Student: The target is the Tyr recombinase domain of Listeria monocytogenes serotype 4b tyrosine recombinase XerD: GLPKVLNLDDVEKLLSSSDTSTPLGLRDQAMMEILYATGLRVTELVSLKMDDLHLHMGFIQTIGKGDKERIIPLGKTATTVLEKYLEEARPKLRRPKYRNDFVFLNHHGQGLTRQGFWKILKGIAKESGIEKPITPHTLRHSFATHLLENGADLRSVQELLGHADISTTQIYTHVTKLRLKDVYK

The starting nanobody, numbered sequentially, is: ELQLVESGGGLVQAGGSLTVSCAASGRTISNRSMGWSRQAPGKERELVAVITTAGNTFYADTVKGRFTISRDNAKNTLYLQMNSLKPEDTAMYYCAASRVPGSLFSYWGQGTQVTVSG

A model of the two together, with the target as the first chain:
């Protein structure tokens, strides 16, 4: 069909194509890895605040549909990339004029809009030779398909895709233990 | 450079209470996530409590309901109130701080020993 999901190679290009020698490139890499690993909506991603991050416990929080809080576990790859952005890039993007708590910042030090994210993604796709139009639906589906083809558990991926309204009674003990070991080595 | 120094450890009988403190110097703690971890002999380090910059708290199941983490930004100090102590709580207790809100813990103290007898 005409609107197709991205194939395996295209997903890998999106995840790896950003120039990580620059602050904006590190940001873009982190945004893609978080979306890939978590199935977040773009609105959730760009709205993420510093106090929503709990990398020391291995998860992030977000407010989903209907103002319901979600706890989303974060794997080692996504944690590592996000920590590098926070340590090496975000301080260079902050501006004293804009004192805000958004995780992902534009060149001016402001939080990204949904529209700003899509402009960035279109640029990455064009540089990578991806000519298909990319929509929120096709992006999330393409990442989910890539996870499945790389061995992710089908039920875990279905839960990721279907978590619009899941009420979260936070359960973080086993995830915290694993993340502490990864962090503290 | 941020330095963390724990104090207040000691010997306490099972069922008792103890408060450990972590004095921070060199930099403020107000914009950091803070936490307490513990390590018992022969065991891996375990995160027991976290407090965020917004004041939200998180606890390991093993201490939930018995331990309370708190911070006093004006005194640049973190606290752990431990009630209903058990011999299993015997450990070296470490204070930890993130570099920025929510990031991995990058600063650690040298620890204070808590020993629960009985």
């Amino acid at each position: 069909g005409l609107p197709k999901v991205l194939n395996l190679d295209d997903v890998e290009k999106l995840l790896s194509s950003s120039d990580t020698s620059t602050p904006l490139g590190l940001r873009d890499q982190a945004m893609m890895e978080i979306l890939y690993a978590t199935g977040l909506r773009v609105t959730e991603l760009v709205s993420l605040k510093m106090d929503d991050l709990h990398l020391h416990m291995g998860f992030i929080q977000t407010i989903g549909k209907g103002d319901k809080e979600r706890i989303i576990p974060l794997g080692k790859t996504a944690t590592t990339v996000l920590e590098k952005y926070l340590e090496e890039a975000r301080p260079k993007l902050r501006r004293p004029k804009y004192r805000n708590d958004f995780v992902f910042l534009n060149h001016h030090g402001q939080g990204l809009t949904r529209q700003g994210f899509w402009k960035i993604l279109k640029g990455i796709a064009k540089e990578s030779g991806i000519e298909k139009p990319i929509t929120p639906h096709t992006l999330r589906h393409s990442f989910a398909t890539h996870l499945l083809e790389n061995g992710a558990d089908l039920r875990s991926v279905q839960e990721l895709l279907g978590h619009a309204d899941i009420s979260t009674t936070q359960i973080y003990t086993h995830v915290t233990k694993l993340r502490l070991k990864d962090v503290y080595k | 450079e941020l330095q963390l120094v724990e104090s207040g450890g000691g010997l306490v009988q099972a069922g008792g209470s103890l408060t450990v403190s972590c004095a921070a110097s060199g930099r403020t703690i107000s914009n950091r996530s803070m936490g307490w971890s513990r390590q018992a002999p022969g065991k891996e380090r375990e995160l027991v409590a976290v407090i965020t910059t917004a004041g939200n708290t998180f606890y390991a199941d093993t201490v939930k309901g018995r331990f309370t983490i708190s911070r006093d930004n004006a005194k640049n100090t973190l606290y752990l109130q431990m009630n209903s102590l058990k011999p299993e709580d015997t450990a070296m207790y470490y204070c930890a701080a993130s570099r920025v809100p929510g990031s991995l813990f990058s600063y650690w103290g040298q620890g204070t020993q808590v020993t629960v007898s009985g």

Tutor: All structures and binding effects here are inferred by computation, not measured.

Student: The first round is V50R. The binder's V50, in CDR2, rests against the target's H56 and M57. What does arginine do?

Tutor: It is expected to reduce affinity greatly, and no reliable binding pose emerges. A long, charged side chain probably fits poorly where a compact hydrophobic one sits. The starting design remains the parent.

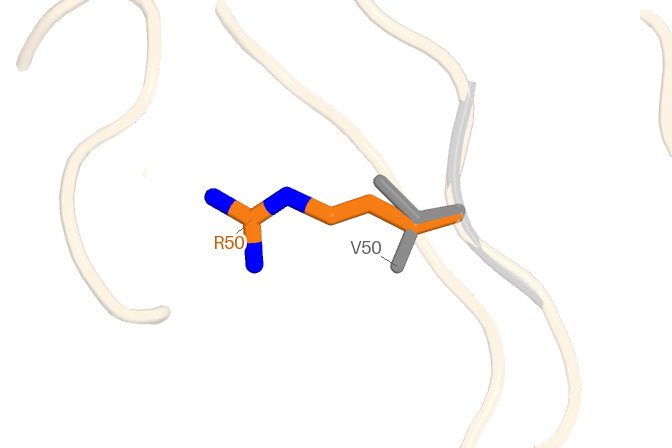
V50R is shown with the old side chain gray and the new one orange; target residues, blue in other close-ups, are too distant to draw. Dashes in these pictures mark polar contacts in a single prediction; the description keeps to bonds found in a majority of the models.

Student: What about S33D in CDR1, where serine only grazes the target's H56?

Tutor: This design is superior by the score and becomes the parent. D33 hydrogen-bonds to H56 and lies against it, while the binder's V50 loses its contact with that histidine. The carboxylate likely offers the imidazole ring a better partner than the short hydroxyl does.

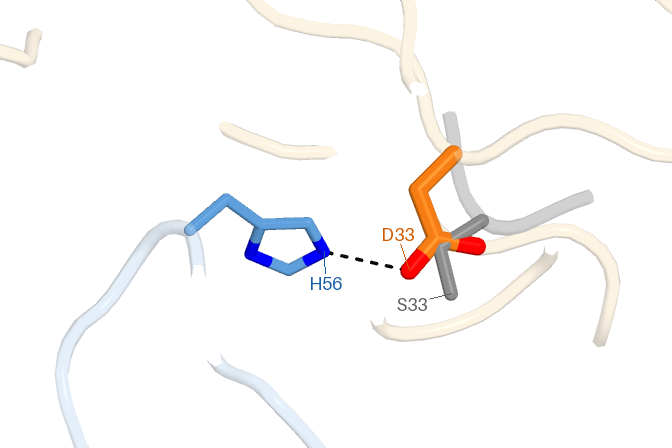
S33D is shown beside the target's H56.

Student: Next is Y59Q/G102L/F105S. Y59 has no stable target contact. In CDR3, G102 shares a backbone hydrogen bond with the target's L55, and F105 leans on its H56.

Tutor: The result is far inferior by the score, with no dependable pose. Crowding at the glycine or loss of the aromatic ring could be responsible, but the mutations cannot be separated.

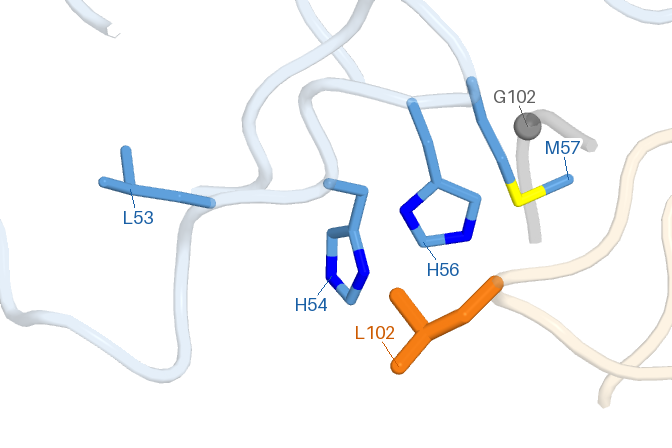
G102L is shown with the target's L53, H54, H56 and M57.

Student: And R99H/G102T/L104F? R99 forms a salt bridge with the target's E87, G102 bonds to its L55, and L104 touches its L55, T79 and E83, with a backbone hydrogen bond to E83.

Tutor: Together they are expected to reduce affinity sharply. The binder cannot be placed with confidence, and with neighboring CDR3 contacts altered at once, no single mutation takes the blame.

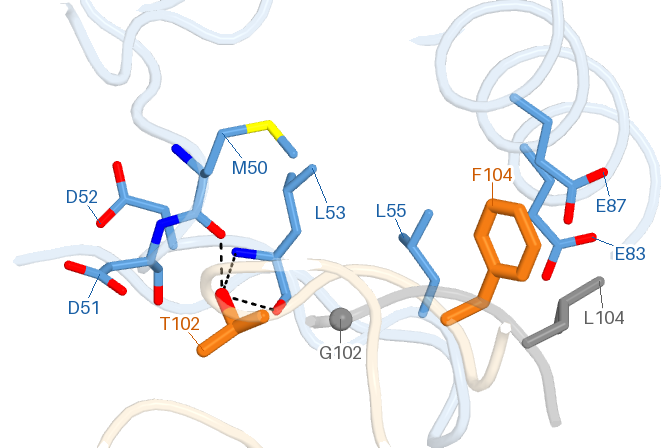
G102T and L104F appear with target residues including L55, E83 and E87.

Student: What if L104R alone replaces that leucine against the target's L55, T79 and E83?

Tutor: By the score, it is far inferior to the parent. R104 keeps those contacts and adds a hydrogen bond to the target's T80 and a salt bridge with E83. However, the pose shifts: the binder gains contacts with the target's Y172, but loses the bond from D33 to H56 and the bridge from R99 to E87. In this parent, the losses may outweigh the gains.

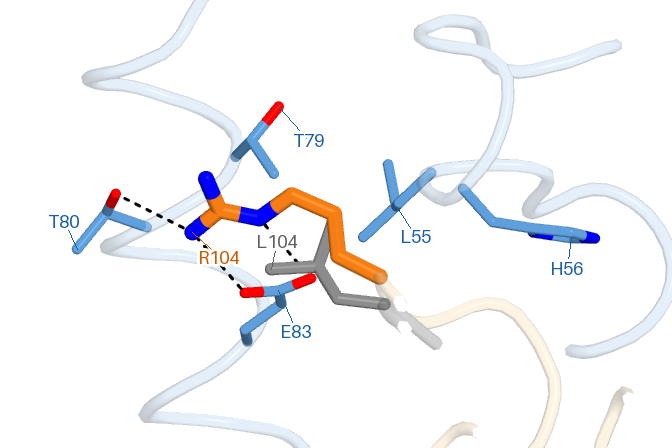
L104R is shown among the target's L55, H56, T79, T80 and E83.

Student: How does G102F fare, changing only the glycine bonded to the target's L55?

Tutor: It is expected to reduce affinity severely, leaving no trustworthy pose. Backbone pairing requires a close approach, which a phenyl ring may obstruct.

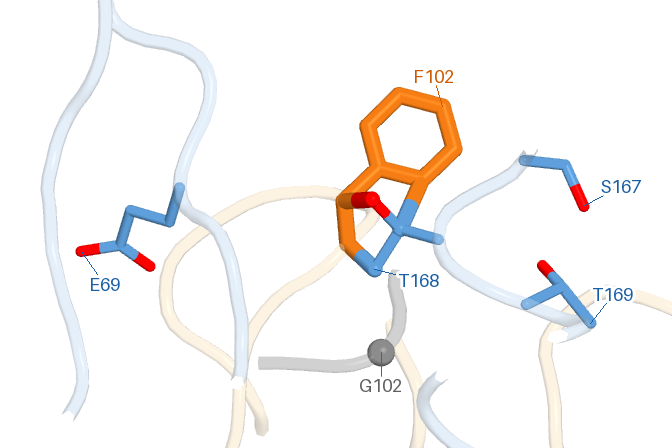
G102F is shown with the target's E69, S167, T168 and T169.

Student: Then comes T52L/F58D/R99H. T52 brushes the target's H54, F58 covers its H54 and M57, and R99 pairs with its E87.

Tutor: That combination is far inferior by the score, and its placement is uncertain. Trading aromatic packing for a carboxylate could be costly, as could weakening the salt bridge, but neither effect is isolated.

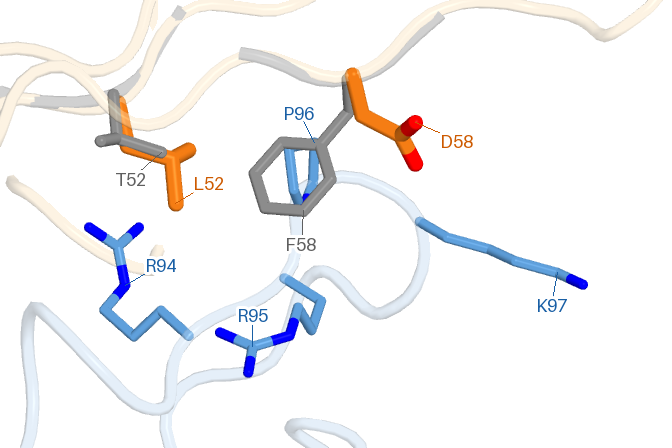
F58D and T52L appear with the target's R94, R95, P96 and K97.

Student: What about P101M/G102Q? P101 lightly touches the target's M50, and G102 has its backbone bond to L55.

Tutor: The pair is expected to reduce affinity greatly, and no convincing complex is predicted. Proline restricts the backbone while glycine permits unusual turns, so replacing both may reshape the loop.

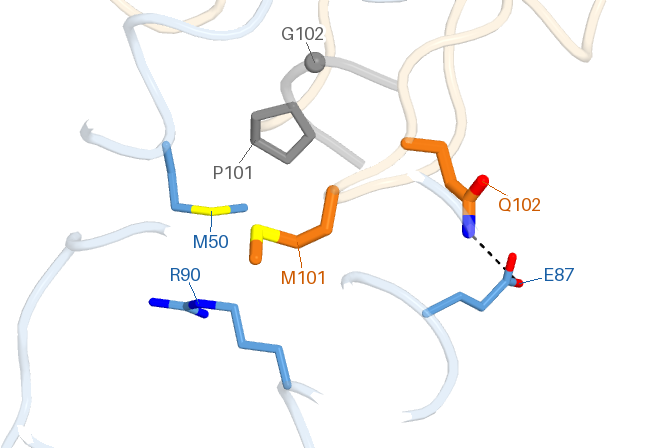
P101M and G102Q appear with the target's M50, E87 and R90.

Student: In D33Q/L104F/F105S, D33 and F105 both contact the target's H56, while L104 lies against its L55, T79 and E83. What happens?

Tutor: The score ranks it far inferior, with no settled pose. Changing both of these histidine partners is a plausible cause, though the bulkier residue at 104 may contribute.

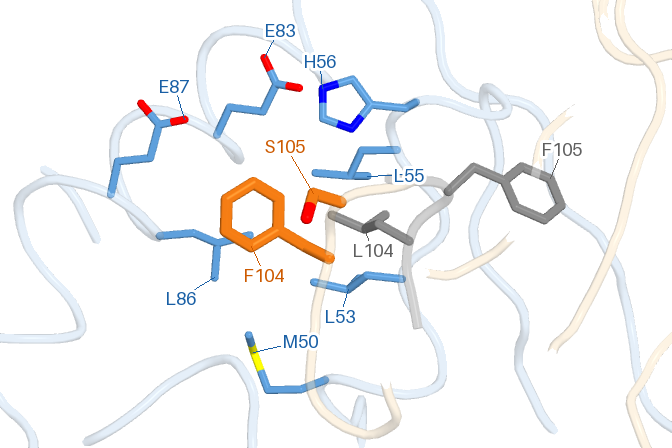
L104F and F105S appear with target residues including L55, H56 and E83.

Student: And G102Y, at the glycine that pairs with the target's L55?

Tutor: It too is far inferior by the score and yields no reliable pose. Tyrosine and phenylalanine each do this alone, suggesting that the position needs glycine's small size or flexibility.

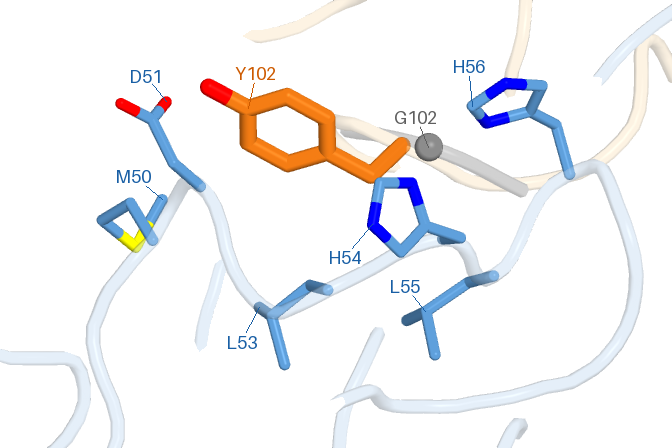
G102Y is shown with target residues including H54, L55 and H56.

Student: Next is T53A/P101R/L104R. In the parent, T53 has no lasting contact, P101 grazes the target's M50, and L104 meets its L55, T79 and E83.

Tutor: This set is expected to enhance affinity, and it joins S33D in the new parent. The pose shifts, with R101 lying against M50 and forming salt bridges with the target's D51 and D101. R104 retains leucine's contacts, bonds to the target's T80 and bridges to E83, which the binder's S103 now touches too. A53 makes no steady contact.

Since L104R alone is far inferior, its companions evidently matter. R101 may anchor the loop in an acidic patch, although its effect is not separated from that of T53A.

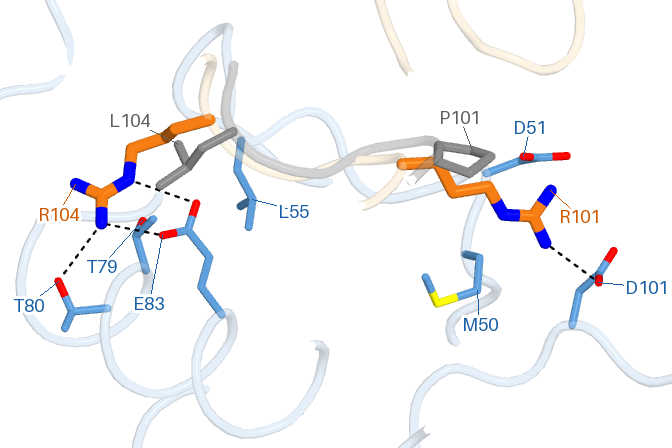
P101R and L104R appear with target residues including M50, D51, T80, E83 and D101.

Student: What does F58Y/R104Y do? F58 sits on the target's H54 and M57, and R104 has those polar links to T80 and E83.

Tutor: It is far inferior to the new parent by the score. Both tyrosines preserve the packing, with Y58 also reaching the target's Y172 and Y104 its V183. But the T80 bond and E83 bridge disappear, the pose moves, and R101 loses its bridge to the target's D101. New framework contacts apparently cannot compensate.

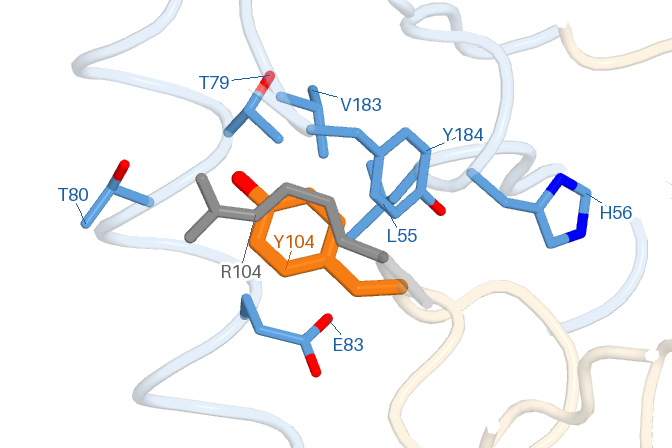
R104Y is shown with target residues including T80, E83 and V183.

Student: How about R99K/R101Y/F105Q? R99 bridges to the target's E87, R101 to its D51 and D101, and F105 rests on its H56.

Tutor: These mutations are expected to reduce affinity drastically, and no pose is credible. Lysine keeps its position's charge, so losing the charge at 101 or the ring at 105 seems likelier to matter.

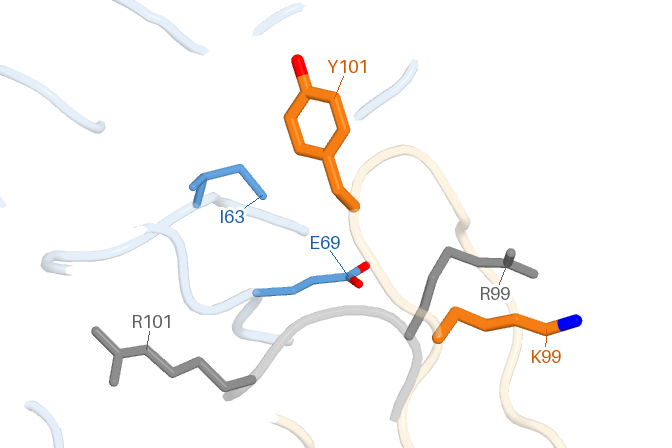
R99K and R101Y appear with the target's I63 and E69.

Student: And D33I/F58Y/R104E? D33 bonds to the target's H56, F58 contacts its H54 and M57, and R104 engages its T80 and E83.

Tutor: The design is far inferior by the score and lacks a dependable pose. Isoleucine's side chain cannot hydrogen-bond, and glutamate could repel E83; either might contribute.

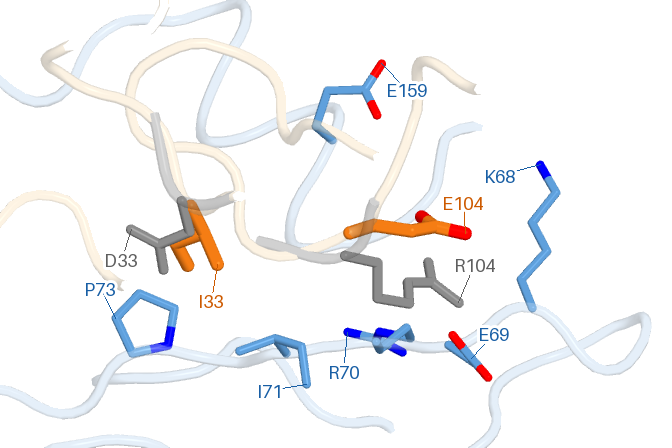
D33I and R104E appear with target residues including K68, E69, R70 and E159.

Student: N56R/S98T changes binder residues with no stable target contact. Does it matter?

Tutor: It is expected to enhance affinity slightly, and both mutations pass into the parent. The binder's R56 hydrogen-bonds to the target's Q61 and bridges to its E69, while T98 just brushes the target's H56. Arginine's reach to these strand residues is the likelier explanation, though the two mutations come together.

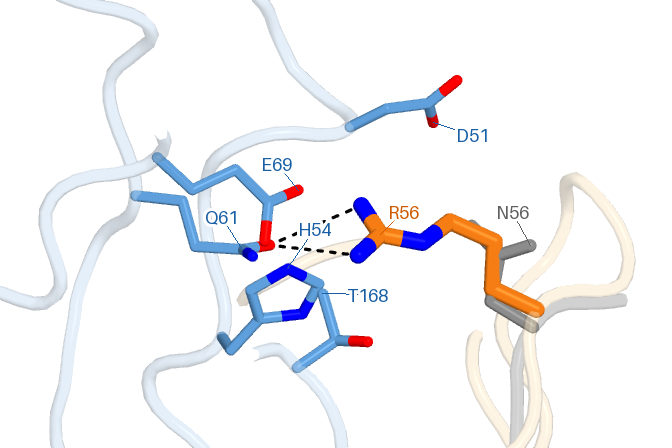
N56R is shown with target residues including Q61 and E69.

Student: What about A54N/R56T/R104V? A54 grazes the target's D51, R56 links to its Q61 and E69, and R104 to its T80 and E83.

Tutor: This is inferior by the score. N54 still only skims D51, and T56 has no steady contact. V104 keeps some packing and the backbone bond, but loses the T80 bond and E83 bridge. Removing both arginines' polar contacts probably accounts for the drop.

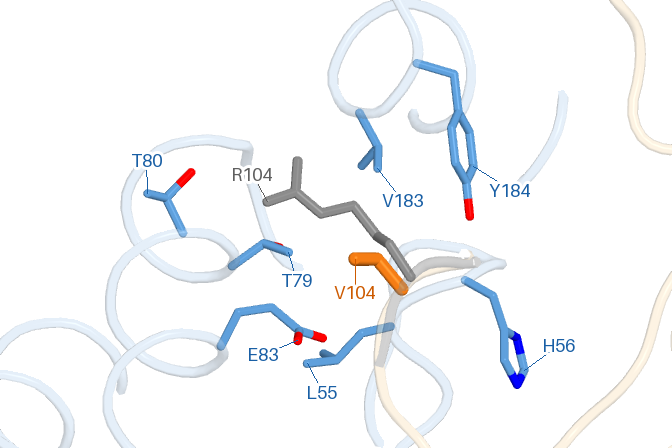
R104V is shown with target residues including L55, T79, T80 and E83.

Student: And R56K/R104Y, replacing those same partners of the target's Q61, E69, T80 and E83?

Tutor: It is expected to reduce affinity greatly. K56 preserves the Q61 bond and E69 bridge. Y104 bonds to the target's T79 instead of T80 and cannot form the E83 bridge, while nearby CDR3 residues lose packing. This points toward position 104 without isolating it.

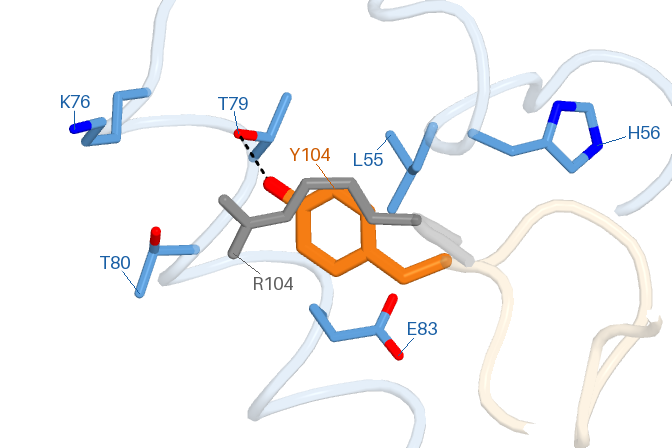
R104Y is shown with target residues including K76, T79, T80 and E83.

Student: What does R104K do on its own? The arginine lies along the target's L55, T79 and E83, bonding to T80 and bridging to E83.

Tutor: Lysine is inferior by the score, so the parent stays. K104 retains the packing and backbone bond but makes neither the T80 bond nor the salt bridge, and the binder's R99, V100 and S103 lose packing on the target's E87 or E83. Charge alone seems insufficient; arginine's broad guanidinium group can probably serve both partners at once.

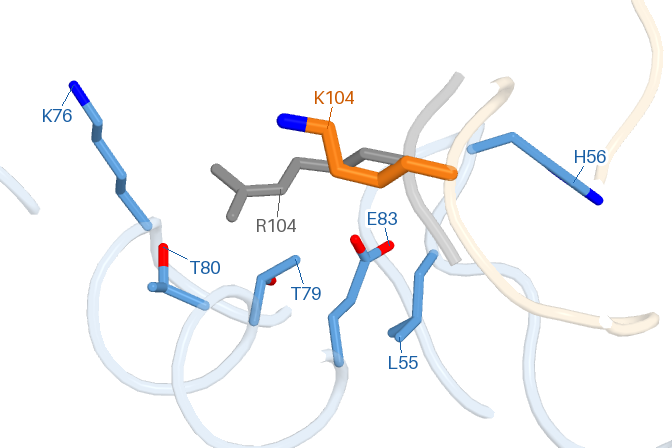
R104K is shown with target residues including L55, T79, T80 and E83.

Student: Which design is best overall?

Tutor: The one carrying S33D/T53A/N56R/S98T/P101R/L104R. It is far superior to the start by the score, with a confidently predicted interface: ELQLVESGGGLVQAGGSLTVSCAASGRTISNRDMGWSRQAPGKERELVAVITAAGRTFYADTVKGRFTISRDNAKNTLYLQMNSLKPEDTAMYYCAATRVRGSRFSYWGQGTQVTVSG

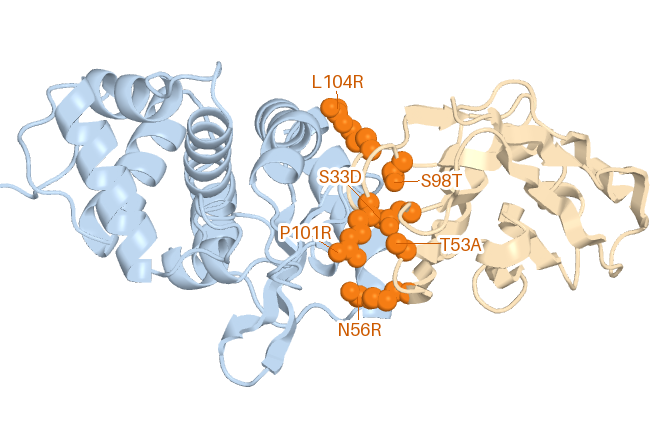
The final complex shows the target in pale blue and the binder in pale orange, with side chains that differ from the start as orange spheres.

Student: What does this target want from a binder?

Tutor: The predictions favor a close fit around the target's H54 to M57. The binder's G102 pairs with the backbone of L55, D33 supplies a hydrogen-bonding carboxylate and F105 an aromatic ring to H56, and hydrophobic V50 and F58 cover M57, with F58 also on H54.

Around that center, they favor long, positive side chains facing the target's acids: R101 toward D51 and D101, R56 toward E69 and nearby Q61, and R104 toward E83 and T80. Arginine is preferred to lysine at 104, but is favored only in designs that also carry T53A/P101R. The binder's R99 and V100 add packing at the target's E87, and framework D61 bonds to its T173.

The predictions disfavor bulk at binder position 102 and arginine at 50. Replacing F105 with a polar residue also looks risky, though that evidence comes only from combined mutations. They also disfavor gaining a local contact at the cost of established polar links elsewhere.